# Side-chain changes at a nanobody interface with a DUF4258 protein

Target, a DUF4258 domain-containing protein from the Patescibacteria group: MAKFIQSANLFEVRSVLGKNIRTTKRYWEFIVKFKHAELENKLPEVLKTIQKAQFVYQDTEHKEIFLYYYKINKHWICAVCRHLSQDGFLVTAYLTAKSKRRGIKVWPKKK

Starting binder, a 113-residue nanobody: QVQLQESGGGLVQAGGSLRLSCAASGNISSFDDMGWYRQAPGKEREFVAAIDHRGNTYYADSVKGRFTISRDNAKNTVYLQMNSLKPEDTAVYYCASEAEGYWGQGTQVTVSS

A model of the two together, with the target as the first chain:
């Protein structure tokens, strides 16, 4: 039987889409150690990307997956988040030269 | 809500093998990383292994070469194959979706000398 145990250093921000997105210090350290060392010490910038994204795309194959983009200097940060019914969480993040990926642009709002 | 159920723990002699299973139910995305953590009495919970949505695997240094994590997405199940077990591997092993914050109840692994 599953048991919910929340990590001590929880971080939560409200995204441009109005969704509360969370992550933990332990999970962030896993991302930096094993996946994206270039993001060491950049958790504030990743959280800002979620809060103030210039563009957000919804993945077409996994409709719960949203890609938040924010430009910092000559690079973009992409924060990949999974939206749930009440909240959401950070799946991964990375630096990229491109602000677009496959998906439907959902931010900024049209019209 | 996510439900995680571990199985496969038990008592084994040093040098032996065990295979842990974690059956997941509920709204689990294939994008979620799944992992195994362990906790010995009086110690902090520590990372053991993880597998991501592309199938890449990650291991703590203490288990590298002895443990193998794998995933069967059709069964929503994650496995931890533990070979060459040592008494210091004795712990409660937890399956987790750390990113989402859900953990199983744990399964005891005891390695006797």
């Amino acid at each position: 039987m599953a048991k919910f145990i929340q990590s001590a250093n929880l971080f939560e921000v409200r995204s441009v889409l109005g969704k509360n997105i969370r992550t933990t210090k332990r999970y962030w350290e896993f991302i930096v150690k094993f996946k994206h060392a270039e993001l060491e010490n950049k958790l504030p910038e990743v959280l800002k990307t979620i809060q103030k994204a210039q563009f957000v795309y919804q993945d077409t194959e996994h409709k719960e997956i949203f890609l938040y983009y924010y430009k910092i200097n000559k690079h973009w940060i992409c924060a990949v988040c999974r939206h749930l019914s009440q909240d959401g969480f950070l799946v991964t993040a990375y630096l990229t030269a491109k602000s677009k990926r496959r998906g439907i642009k959902v931010w900024p709002k049209k019209k | 809500q996510v439900q995680l159920q571990e199985s496969g723990g038990g008592l084994v002699q040093a040098g032996g093998s065990l295979r842990l299973s974690c059956a997941a139910s509920g709204n689990i995305s294939s994008f979620d990383d799944m992992g195994w953590y362990r906790q010995a009495p009086g110690k902090e919970r520590e990372f053991v292994a993880a597998i991501d949505h592309r199938g890449n695997t990650y291991y703590a240094d203490s288990v590298k070469g002895r443990f193998t994590i794998s995933r069967d997405n059709a069964k929503n199940t994650v496995y931890l194959q533990m070979n060459s077990l040592k008494p210091e591997d004795t712990a409660v092993y937890y399956c987790a979706s750390e990113a989402e914050g859900y953990w199983g109840q744990g399964t005891q692994v005891t390695v006797s000398s």

The site combined a helical face of the target, carrying aromatic Y27, F30 and F34 and basic R26 and K35, with strands bearing R22, T24, R82 and F89. The binder's Y37, F47, A50 and Y58 lay against the helical face, CDR3 reached from Y27 across to the strands, and CDR1 approached R82. Binder D32, D33, E98 and E100 formed salt bridges with target R82, K35, R26 and R82, respectively.

All structures and shifts in binding described here were computed, and none was checked by experiment. Each variant was compared with its parent, the best design up to that point. Changes always refer to the binder, and numbering is sequential along each chain, with no antibody numbering scheme.

## CDR1 and the borders of the site

The variant with N27->K and F31->Y, both in CDR1, scored level with the parent, which was retained. Binder position 27 lost a marginal contact with target R82. F31 had rested against target H62, I65 and V91, whereas the more polar tyrosine only grazed E64. Binder E100 lost its salt bridge to R82, while W103 gained a backbone hydrogen bond to target I5, so losses and gains may have cancelled.

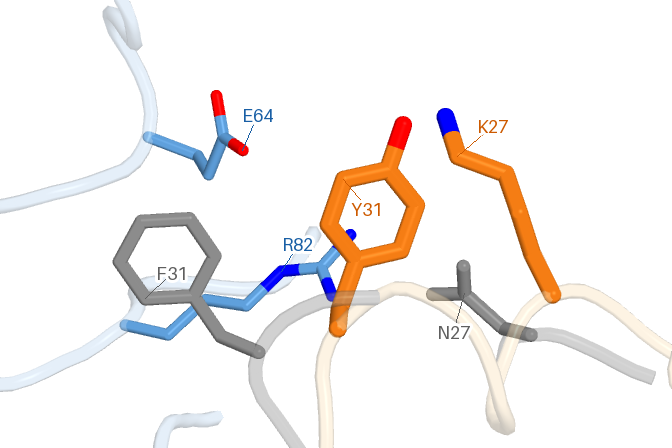
F31->Y and N27->K with target E64 and R82, the parent overlaid on the new pose, showing old side chains in gray, new ones in orange and target residues in blue. Only one of the repeated predictions is pictured each time, with dashes for its possible hydrogen bonds; the discussion ignores those that don't recur across predictions.

With F31->M and the CDR2 change Y58->P, predicted affinity fell sharply, and the binder could not be placed reliably. Y58 had covered target F30, F34 and K35. Proline cannot supply that broad surface and may distort the backbone, although the loss of the F31 ring could also have contributed.

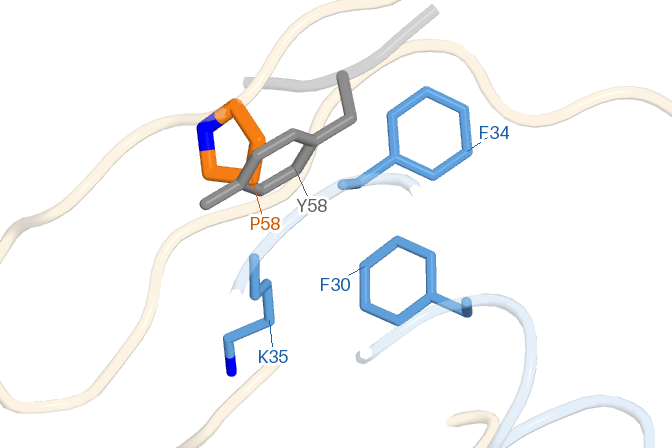
Y58->P with target F30, F34 and K35.

D52->T in CDR2 and G101->L in CDR3 together scored below the parent. The original residues had made only faint contact with target K35 and R22, respectively, and the variant had no dependable pose. The contacts offered little explanation, though glycine may permit a loop shape that leucine does not.

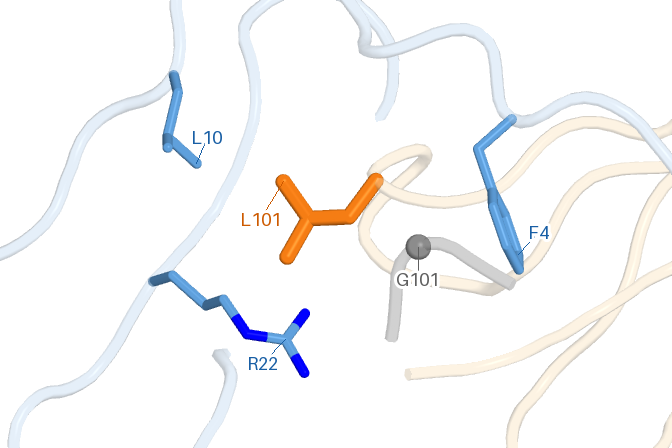
G101->L with target F4, L10 and R22.

Predicted affinity was lower with F31->S and the CDR2 change A50->V, and the binding geometry was uncertain. Serine removed the ring that had met target H62, I65 and V91, while valine added a branch where alanine sat against target F30. Either lost burial or crowding could have been responsible.

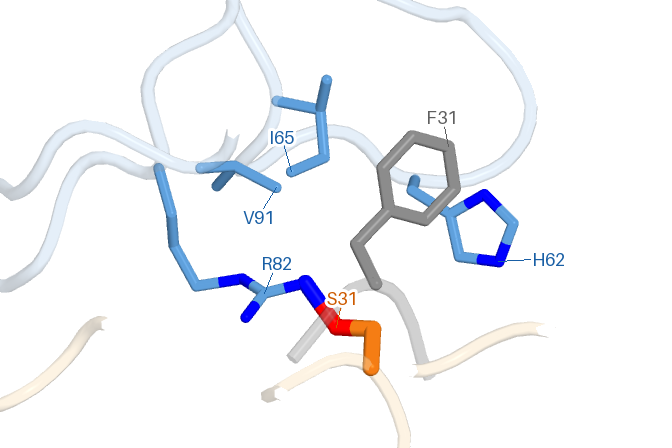
F31->S with target H62, I65, R82 and V91.

I28->L in CDR1 and Y59->R in CDR2 left predicted affinity essentially unchanged and were not kept. Position 28 gave up a fleeting contact with target R82, and arginine skimmed target F34 much as tyrosine had. Both positions appeared peripheral.

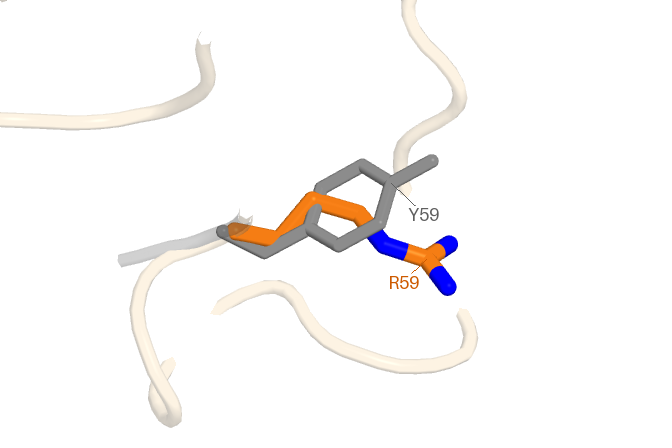
Y59->R, with no target residue near enough to be drawn.

## Around target Y27 and F30

Y58->F combined with the CDR3 change E98->W was expected to reduce affinity. Phenylalanine preserved the contacts with target F30, F34 and K35. Tryptophan lay against target Y27 and F30, but gave up glutamate's contact and salt bridge with R26. The large ring may have fitted poorly, though the missing hydroxyl at position 58 could not be excluded as a cause.

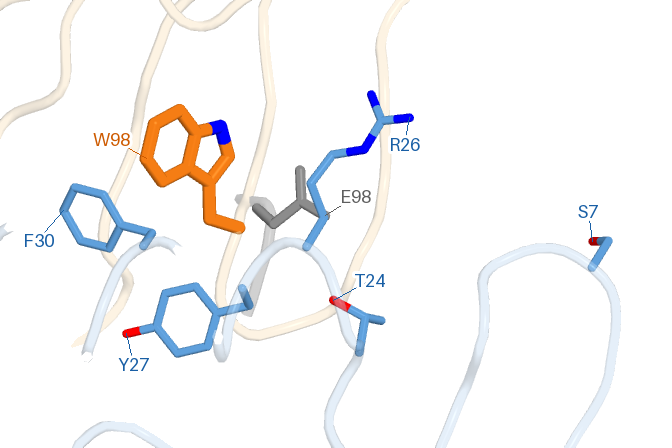
E98->W with target S7, T24, R26, Y27 and F30.

With D32->V and D33->L in CDR1, predicted affinity rose substantially, and this variant became the parent. The aspartates' salt bridges to target R82 and K35 disappeared, as did the hydrogen bond from D33 to target Y27. Instead, V32 met target V91 and L33 met target F30. The binder shifted, gaining a backbone hydrogen bond from its S30 to R82, while F31 left target H62 and I65 and A50 drew away from target F30. Burying hydrocarbon here was probably more favorable than burying carboxylates, which are costly to strip of water, but the contributions of the two changes were not separated.

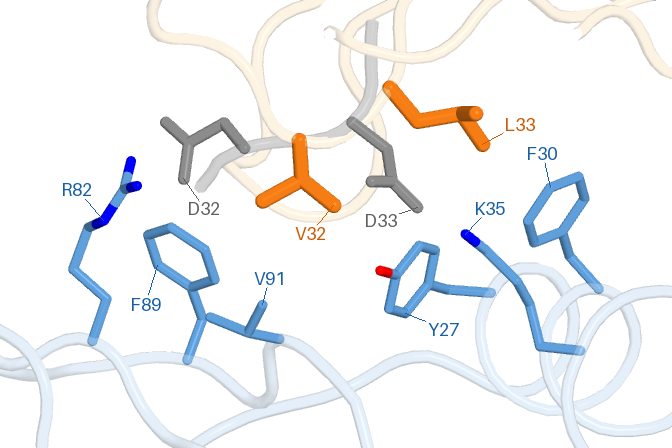
D32->V and D33->L with target Y27, F30, K35, R82, F89 and V91.

## CDR3 and the target strands

S30->F in CDR1 and A99->R in CDR3 scored far below the new parent. The phenylalanine reached target L84, but the backbone hydrogen bond to R82 was lost. R99 kept alanine's contacts with target Y27 and F89 while bringing a positive charge close to R82, a likely source of repulsion. The pose moved, separating binder V32 from target V91 and breaking the parent's links from D52 to target K35 and from E98 to target T24.

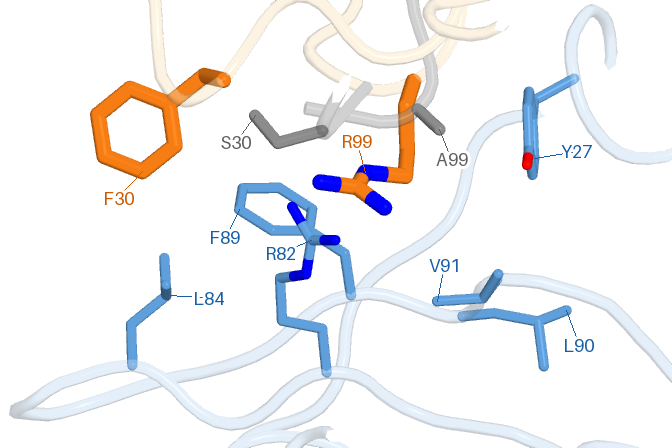
A99->R and S30->F with target Y27, R82, L84, F89, L90 and V91.

The modelled interface deteriorated markedly with D52->E and E100->L. The longer acid at position 52 retained the salt bridge to target K35. Leucine touched target R22 and F89, but lacked both the backbone hydrogen bond to R22 and the salt bridge to R82, and binder E98 lost its pairing with target R26. Nonpolar contact seemed a poor substitute for polar anchoring between these arginines.

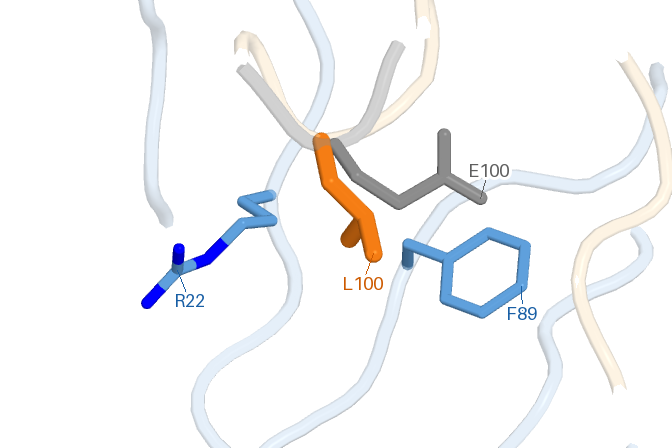
E100->L with target R22 and F89, the parent overlaid on the new pose.

Predicted affinity was much lower for the reversion L33->D paired with E100->R. D33 recovered its bonds to target Y27 and K35 at the expense of leucine's contact with target F30. R100 stayed against target F89, but lost its bonds to R22 and R82 and placed a like charge beside R22. In the shifted pose, binder V32 left target V91 and the E98 bridge to target R26 broke. Repulsion and reduced nonpolar burial were both plausible causes.

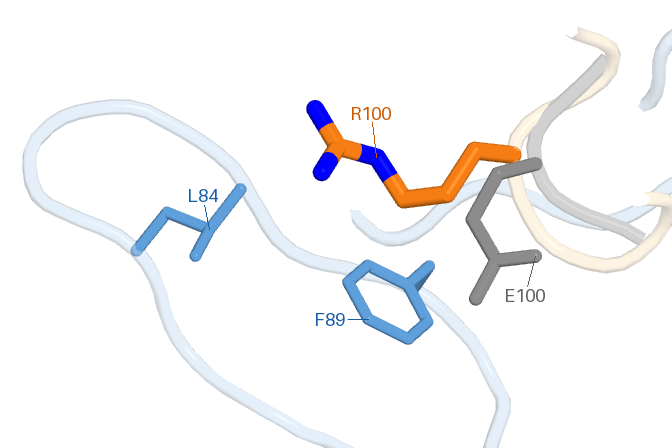
E100->R with target L84 and F89, the parent overlaid on the new pose.

## CDR2 and the helical face

Y58->S with G101->I was expected to reduce affinity greatly, and no trustworthy pose emerged. Serine was presumably too small to span target F30, F34 and K35. Isoleucine, meanwhile, put a bulky branched residue in place of a flexible glycine at the edge of target R22.

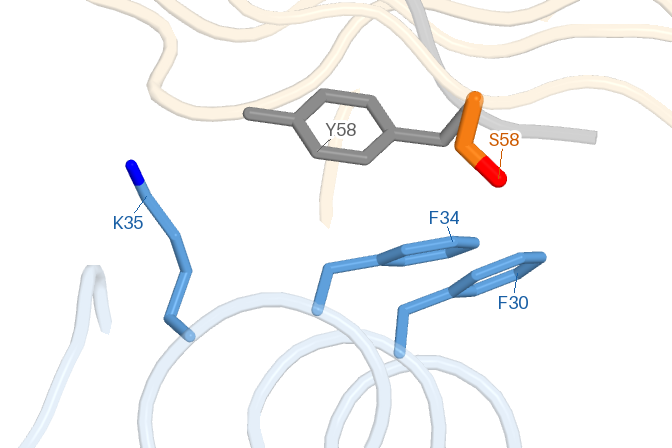
Y58->S with target F30, F34 and K35.

A50->Y and E98->Q scored well below the parent. Tyrosine reached target F30 and F34, but the binder moved and its F47 lost contact with target F30, suggesting that the new ring displaced an existing one. Glutamine kept the contact with target Y27 without glutamate's hydrogen bond to T24 or salt bridge to R26. Binder E100 also parted from target R82.

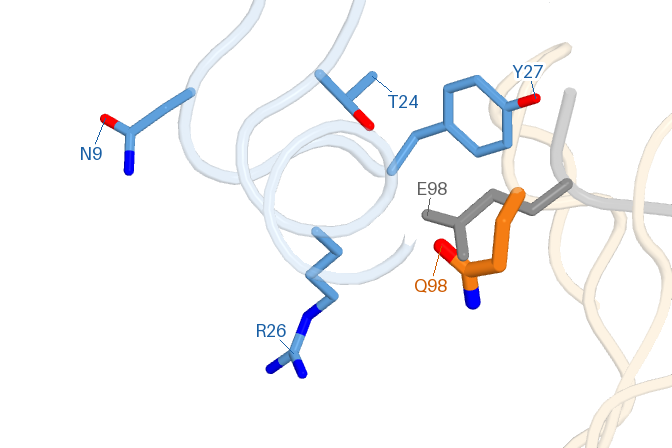
E98->Q with target N9, T24, R26 and Y27.

Predicted affinity fell steeply with S30->W and A50->F. Tryptophan preserved the backbone hydrogen bond to target R82, and phenylalanine, despite its size, only brushed target F30. The pose shifted, again pulling binder F47 off target F30, and the salt bridges from binder D52 and E98 were lost. The added bulk apparently disturbed the fit without earning new contacts.

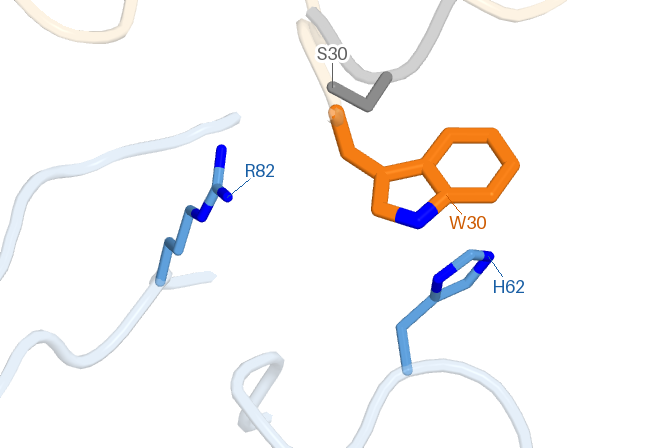
S30->W with target H62 and R82.

Y58->V and G101->E made the modelled interface deteriorate severely, leaving the binder's placement unresolved. Valine was hydrophobic but probably too short to replace the ring across target F30, F34 and K35. An acid near target R22 might have seemed complementary, yet this pair fared no better than the one with isoleucine at that position.

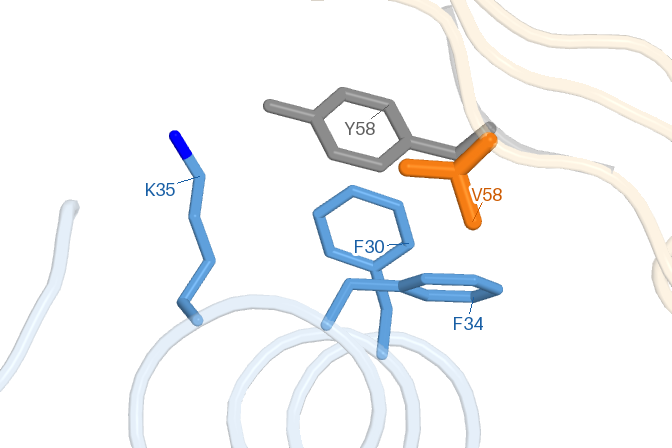
Y58->V with target F30, F34 and K35, the variant overlaid on the parent's pose.

## CDR3 and CDR2 across the aromatic patch

Predicted affinity was higher with D52->Y and E98->M, and this variant became the parent. Y52 gave up the salt bridge to target K35 and only lightly touched it and target F30. M98 exchanged the polar bonds to target T24 and R26 for contact with both Y27 and F30. As the pose adjusted, binder E44 took over the pairing with R26, A50 returned to target F30, and E100 lost its bridge to target R82. Flexible methionine may have fitted the aromatic patch better than tryptophan or polar glutamine, although its effect was not isolated from that of Y52.

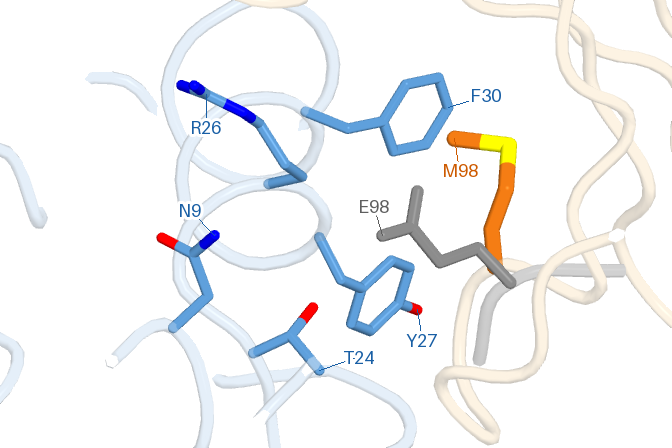
E98->M with target N9, T24, R26, Y27 and F30.

L33->I and M98->I scored far below this parent. I33 still met target Y27 and F30, as leucine now did. I98 kept Y27 and gained contact with target R26 and a backbone hydrogen bond to T24, but no longer reached F30. The binder moved, losing the E44 bridge to target R26, the Y58 hydrogen bond to target K35 and the A99 contact with target F89. Branching close to the backbone may have spoiled the fit even though both residues remained hydrophobic.

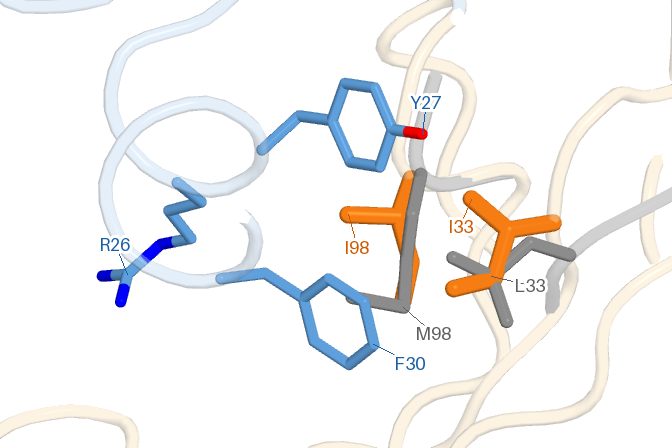
M98->I and L33->I with target R26, Y27 and F30.

With Y59->V and E100->P, predicted affinity dropped sharply and no reliable pose was found. Y59 had only skirted target F34, whereas E100 had contacted target F89 and formed a backbone hydrogen bond to R22. Proline lacks an amide hydrogen and constrains the loop, making it the likelier cause.

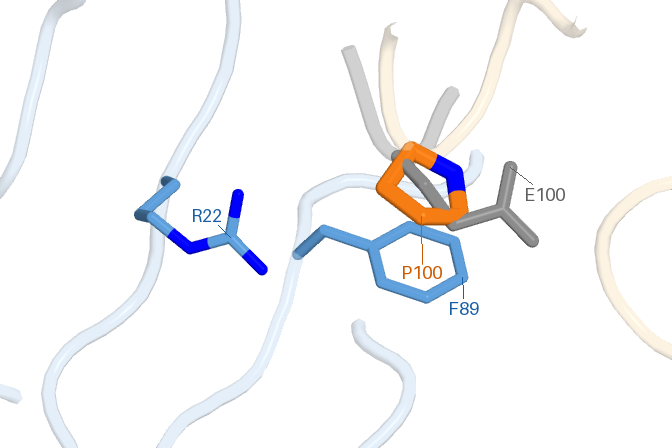
E100->P with target R22 and F89.

## The resulting interface

The best design carried D32->V, D33->L, D52->Y and E98->M, and scored far above the start, with a confidently predicted interface.

Final binder: QVQLQESGGGLVQAGGSLRLSCAASGNISSFVLMGWYRQAPGKEREFVAAIYHRGNTYYADSVKGRFTISRDNAKNTVYLQMNSLKPEDTAVYYCASMAEGYWGQGTQVTVSS

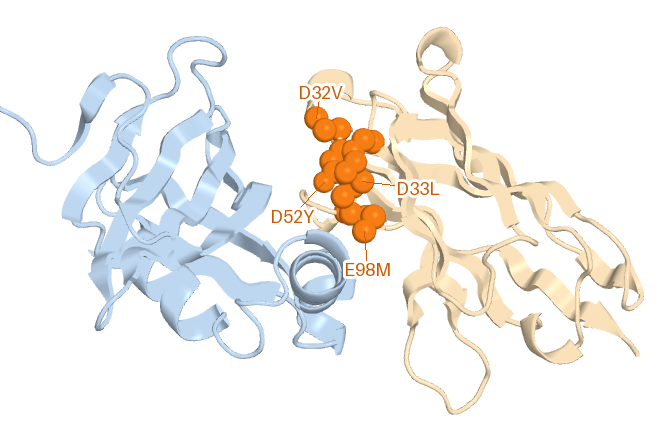
The final complex, with the target in pale blue, the binder in pale orange and side chains that differ from the start as orange spheres.

The predictions favored nonpolar coverage of target Y27, F30 and F34. Binder L33 and M98 shared Y27 and F30, F47 and Y58 shared F30 and F34, and the small A50 and A99 fitted against target F30 and F89, respectively. Polar bonds framed this core: binder E44 paired with target R26, which Y37 and W103 also contacted; Y58 bonded to target K35; the E100 backbone and Y102 bonded to target R22; and the S29 backbone bonded to target R82.

Since every change was tested in a pair, preferences at single positions remained inferences. The models favored leucine at binder position 33, a flexible nonpolar side chain at 98, tyrosine at 58, glycine at 101, and glutamate at 100, whose backbone bond appeared more important than its salt bridge. They disfavored pairs that enlarged positions 30 or 50, removed the ring at 58, placed isoleucine at 33 and 98, or brought positive charge near target R22 and R82. Although the site was rich in basic residues, several salt bridges proved dispensable in the predictions when well-shaped hydrophobic contacts replaced them.